# Side-chain choices in a minibinder against a Clostridium DUF4280 protein

A phenylalanine on a strand is the landmark of this site on the DUF4280 domain-containing protein from Clostridium. It shares the surface with isoleucines, glycines and several polar loop residues. Facing it is a minibinder of 73 residues.

Target sequence: MASEYIVRGAEMKCNCGSNKRKINLPVSHGSYVNEEKCGTTKPILNSDDKTEENISYFGVCPLHGKEEERIDVIDDKGNLISNGKKCKLELGGEWQVTKEDYLVDGKPALTTDSIMFTNCGGIITFLTSGQED

Starting binder: LKIKEGMKPEIKNNEKGEIYYVLRDENDLVVLLPKYMMEILAEELIKKYEKEGWELKQIEIGNIVKLYFRKKQ

All structures here are computed rather than measured, so read every effect on binding as a prediction.

At the start, binder L32, P34 and I64 gather around that phenylalanine, target F117, while binder I11, I19 and Y21 meet target I123. Each variant makes a change to the template, meaning the best design so far, and is compared with it.

## Variant 1: I64L

The predicted effect of I64L is a decrease in binding. Binder I64 lies on strand 5 and rests against target Q96 and F117. With leucine there, the complex has no reliable pose, so there are no new contacts to read.

Leucine has the same size and much the same hydrophobicity as isoleucine, but branches one carbon farther from the backbone. That suggests shape matters at this position. The template keeps I64.

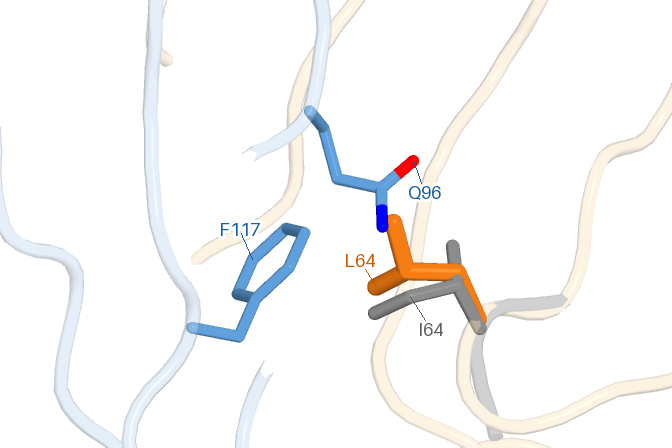
I64L laid onto the earlier pose, with the old side chain in gray, the new one in orange, and target Q96 and F117 in blue. Each close-up shows one of several predicted models, with close polar atoms joined by dashes; the text follows the consensus of the predictions, so the two can differ.

## Variant 2: Y21M

Y21M in the binder is predicted to weaken binding. From strand 2, Y21 covers target V97, I115 and I123 and hydrogen bonds to the backbone of target D113. The methionine variant cannot be placed with confidence.

Methionine is hydrophobic, but it has neither the flat ring nor the hydroxyl, and either loss could matter. Tyrosine stays.

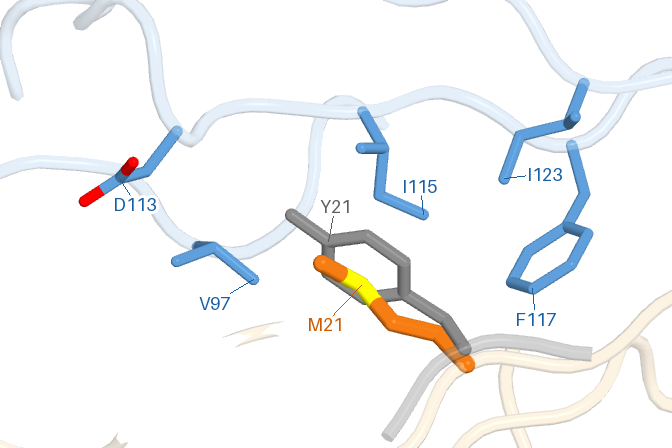
Y21M beside target V97, D113, I115, F117 and I123.

## Variant 3: L23W

L23W is computed to be unfavorable for binding. L23, also on binder strand 2, leans on target V97, whereas the tryptophan version yields no dependable arrangement on the target. Leucine against valine is a compact aliphatic pairing, and an indole may be too large to take its place. The change is dropped.

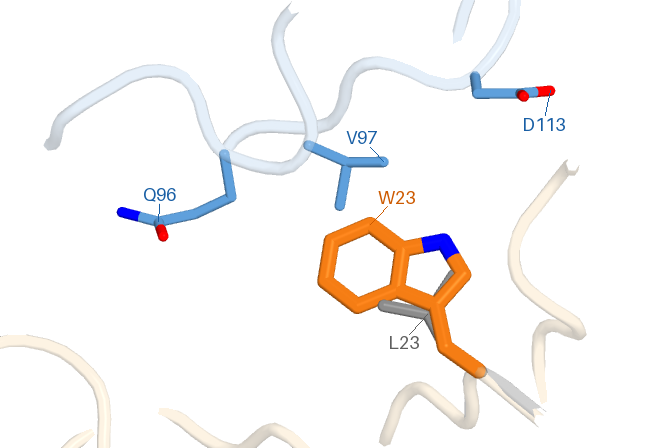
L23W laid onto the earlier pose, near target Q96, V97 and D113.

## Variant 4: I11N

With I11N in place, the binder is expected to underperform the template. I11 on binder strand 1 touches target I123 and T125, and the pose becomes uncertain once it is asparagine.

An amide next to a nonpolar side chain such as target I123 would give up water with little in return, which is a plausible source of the loss. The starting design remains the template.

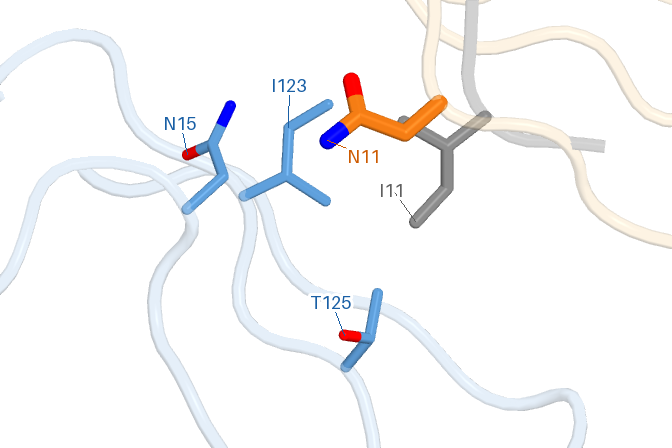
I11N with target N15, I123 and T125.

## Variant 5: I64V

Within the binder, I64V greatly increases predicted affinity. Valine sits against target Q96 and F117 just as isoleucine does, and the differences appear elsewhere. Binder I19 now reaches F117, binder N63 meets target E94, and binder Y21 leaves target V97.

Valine keeps the branch next to the backbone while shedding a carbon. My reading is that the smaller side chain lets the binder settle differently around F117. I64V is carried forward in the new template.

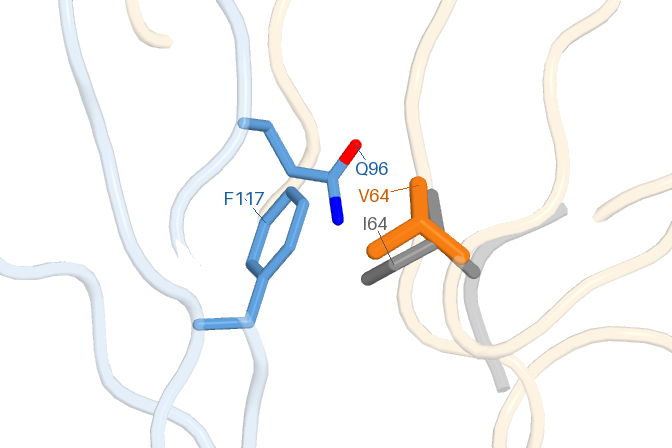
I64V against target Q96 and F117.

## Variant 6: L32W

For L32W, binding is expected to fall sharply. Binder L32, on strand 3, contacts target Q96 and F117, the same pair as binder V64. No trustworthy pose emerges with tryptophan.

An aromatic partner for a phenylalanine can be attractive, but it needs room, and the neighboring binder residues probably leave too little. L32 is retained.

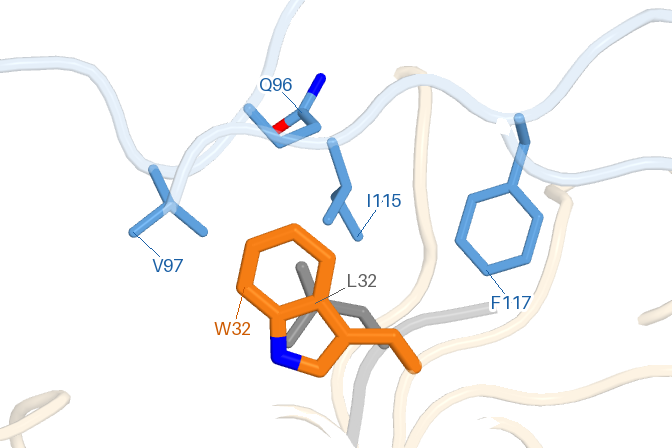
L32W among target Q96, V97, I115 and F117.

## Variant 7: V64T

The predicted binding change for V64T is essentially none. Threonine preserves valine's contacts with target Q96 and F117 and adds a hydrogen bond to Q96. Binder K66 also forms one with that glutamine.

Threonine is nearly the shape of valine, which likely explains why it fits. The new hydrogen bonds may only repay the cost of taking polar groups out of water. The template keeps V64.

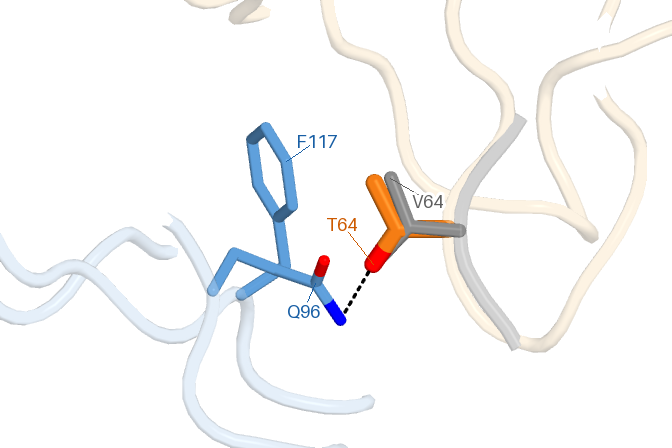
V64T next to target Q96 and F117.

## Variant 8: Y36E

Y36E in the binder severely weakens modeled binding. In the template, Y36 on helix 1 hydrogen bonds to the backbone of target T118 and G121 and lies against N119. The glutamate variant has no well-defined placement.

Glutamate is shorter, lacks the ring and, when charged, cannot donate a hydrogen bond. It could also be repelled by backbone carbonyl oxygens. Y36 stays.

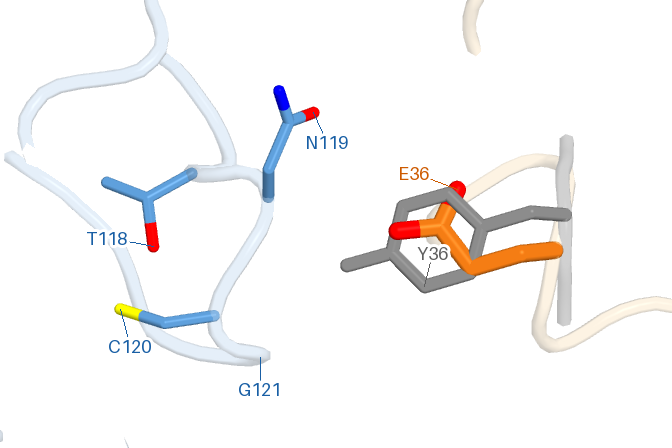
Y36E alongside target T118, N119, C120 and G121.

## Variant 9: V64K

V64K is predicted to be strongly unfavorable for binding. Valine's fit against target Q96 and F117 gives way to a complex too uncertain to interpret.

Since threonine is tolerated, some polarity is evidently acceptable here. Lysine's length, its charge or its lack of a branch is the likelier problem beside the phenyl ring. The template is unchanged.

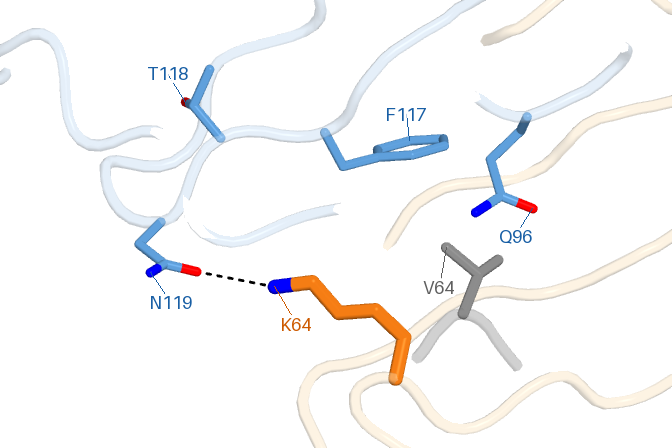
V64K with target Q96, F117, T118 and N119.

## Variant 10: N63K

With N63K in place, the binder is predicted to roughly match the template. N63 sits in a binder loop and touches target E94. Lysine keeps that contact and adds a salt bridge to the same residue.

Salt bridges near solvent often yield little, because water already stabilizes both charges and the lysine must give up flexibility. That may be the case here, and N63 remains.

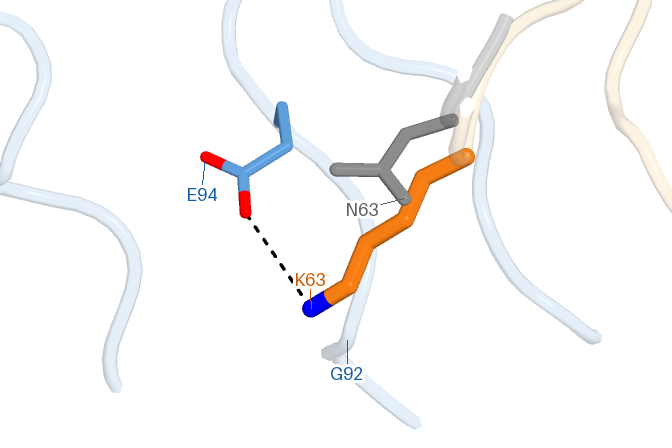
N63K near target G92 and E94.

## Variant 11: I19S

The I19S change increases the binder's computed affinity. I19 on strand 2 contacts target N15, F117 and I123. Serine lets go of F117, stays against I123 and hydrogen bonds to N15. In addition, binder I11 reaches N15 and binder K66 hydrogen bonds to target Q96.

This position seems to lie at the polar edge of the hydrophobic patch, where a small hydroxyl may suit the asparagine better than a bulky hydrocarbon does. The template now carries I19S+I64V.

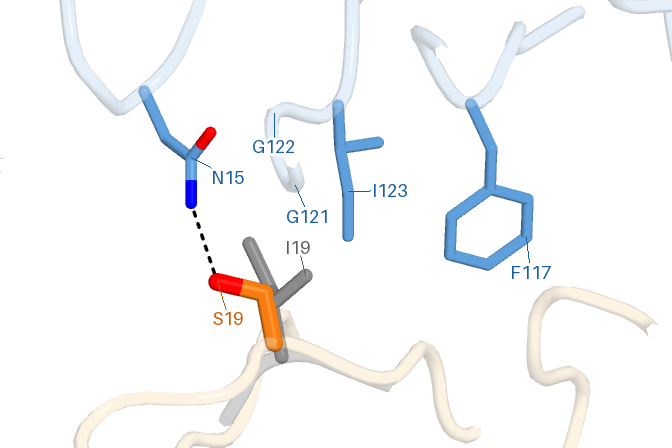
I19S facing target N15, F117, G121, G122 and I123.

## Variant 12: L33A

For L33A, binding is expected to rise. Position 33, on binder strand 3, only grazes target F117 as either leucine or alanine, so its own contacts do not explain the gain.

The surrounding interface does shift. Binder E18 comes against target G121, binder S19 makes a backbone-to-backbone hydrogen bond with that glycine, and binder Y21 reaches F117. In exchange, binder I11 leaves target N15, binder L32 leaves target Q96, and binder Y36 loses its hydrogen bond to G121.

Removing bulk may let strand 2 sit more comfortably against the target's backbone. The template becomes I19S+L33A+I64V.

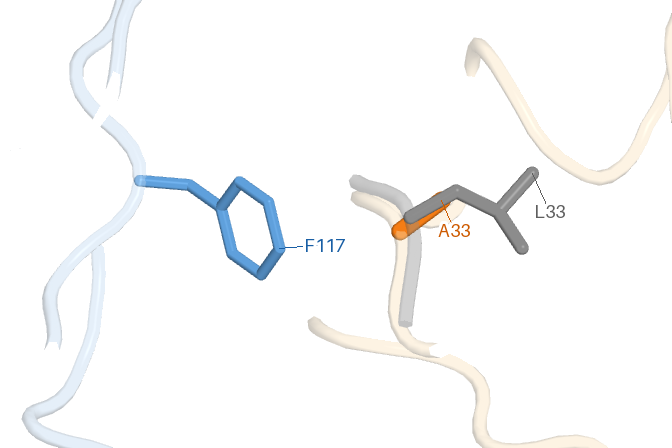
L33A and target F117.

## Variant 13: Y21W

The computed effect of Y21W on binding is about nil. Binder Y21 now spans target I115, F117 and I123. Tryptophan holds all of these and extends to T125, while binder I11 regains target N15.

Either aromatic side chain apparently covers the patch well enough, and the extra reach brings no clear benefit. The template keeps tyrosine.

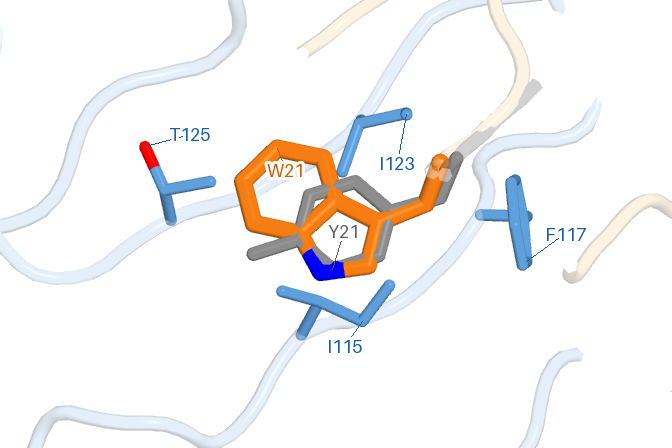
Y21W over target I115, F117, I123 and T125.

## Variant 14: L23W

L23W in the current binder is predicted to weaken binding drastically. By now L23 only brushes target V97, whereas tryptophan presses against both V97 and D113.

Added contact does not by itself explain a loss. The indole might shield the aspartate from water or strain the fit nearby. Since the same change also loses on the starting design, excess bulk is a reasonable common explanation. L23 stays.

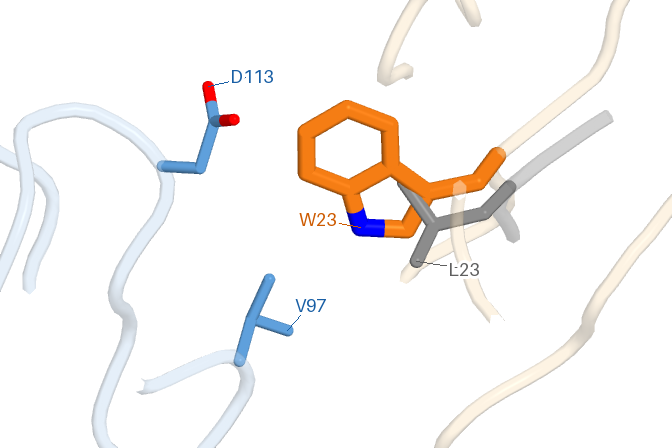
L23W beside target V97 and D113.

## Variant 15: Y21N

Y21N is modeled as highly unfavorable for binding. The tyrosine ring that lies across target I115, F117 and I123 is gone, and no convincing pose remains. A short polar amide probably can neither span nor complement that nonpolar surface. The change is not kept.

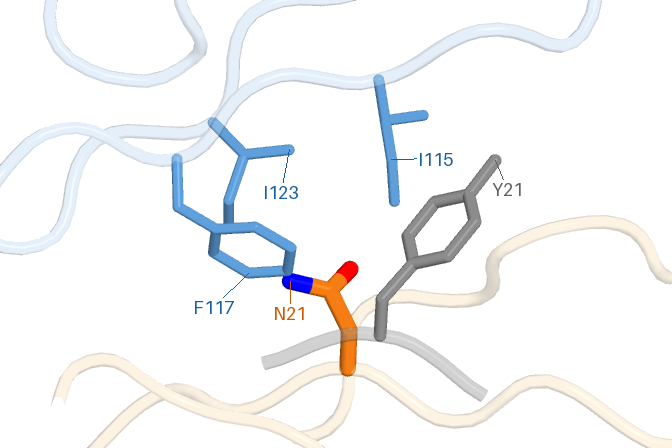
Y21N with target I115, F117 and I123.

## Variant 16: E5K

With E5K in place, the binder is expected to perform about as well as the template. E5, in a binder loop, hydrogen bonds to target S3 in this template, while lysine finds no lasting partner.

Losing that bond and reversing the charge make little difference, which suggests a peripheral position. E5 is left in place.

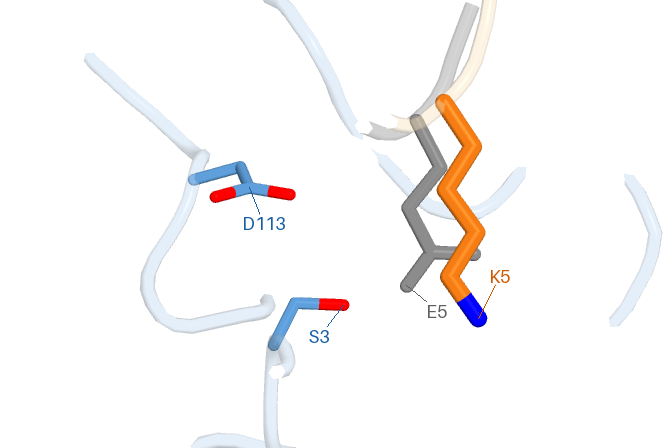
E5K near target S3 and D113.

## Variant 17: K16Q

Within the binder, K16Q leaves predicted affinity much as it is. The loop residue K16 skims target L63 and H64, and glutamine makes only a glancing contact with H64. Both side chains probably remain mostly in water, with little at stake in the interface. The template retains K16.

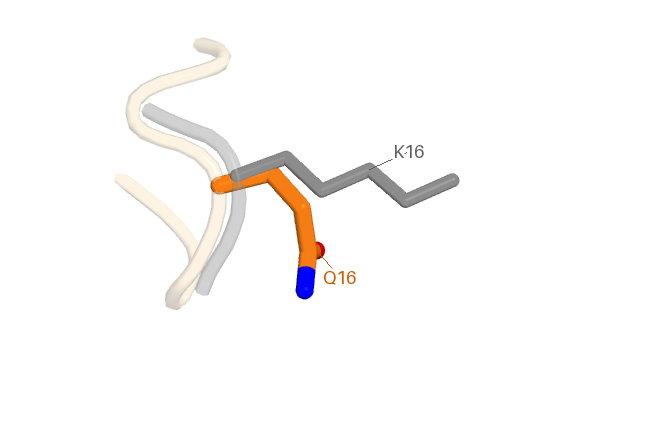
K16Q, with no target residue close enough to be drawn.

## Variant 18: Y21V

For Y21V, binding is expected to fall. Valine still touches target F117 and I123 but loses I115. Binder E18 and S19 lose their contact and backbone hydrogen bond, respectively, with target G121, and binder I3 leaves target V97.

Binder K8 gains a hydrogen bond to the backbone of target M1, plus packing and a salt bridge with target D113, but these apparently do not compensate. Valine seems too small to cover the patch as a ring does. Y21 stays.

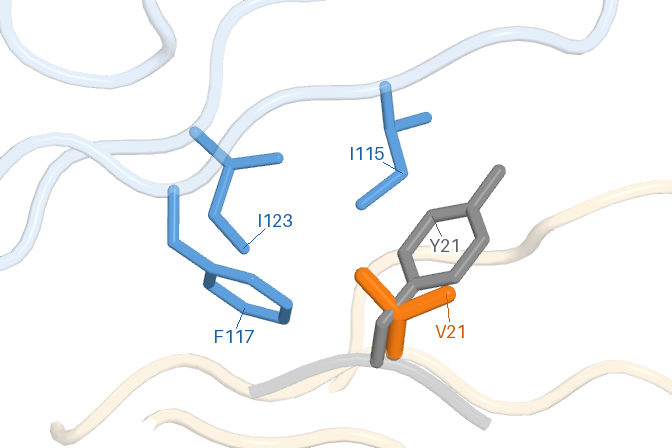
Y21V with target I115, F117 and I123.

## The best design and what this target wants

The best design overall is variant 12, carrying I19S+L33A+I64V. It is predicted to bind far better than the start, and its modeled interface is a confident one.

Final binder: LKIKEGMKPEIKNNEKGESYYVLRDENDLVVLAPKYMMEILAEELIKKYEKEGWELKQIEIGNVVKLYFRKKQ

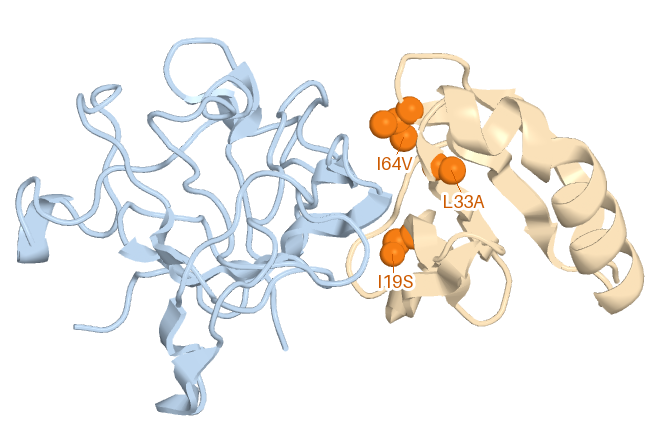
The whole final complex, with the target in pale blue, the binder in pale orange, and the side chains changed by I19S+L33A+I64V as orange spheres.

The predictions favor a closely fitted nonpolar surface over target F117, I115 and I123. Binder Y21, L32, P34 and V64 surround F117, and I11, S19 and Y21 meet I123. Binder position 21 does best with an aromatic ring, either tyrosine or tryptophan, while methionine, valine and especially asparagine fall short. Position 64 favors a small side chain branched next to the backbone, valine or threonine, over isoleucine, leucine or lysine.

Around that center, the predictions favor serine at binder position 19, within hydrogen-bonding reach of target N15, and alanine at 33, which seems to act indirectly. They also favor keeping isoleucine over asparagine at 11 and tyrosine over glutamate at 36.

Tryptophan at binder positions 23 and 32 is best avoided, and the charge changes tried at loop positions 5, 16 and 63 offer no clear predicted gain. At this site, modeled binding appears to depend more on side chains of suitable size and shape than on simply adding contacts.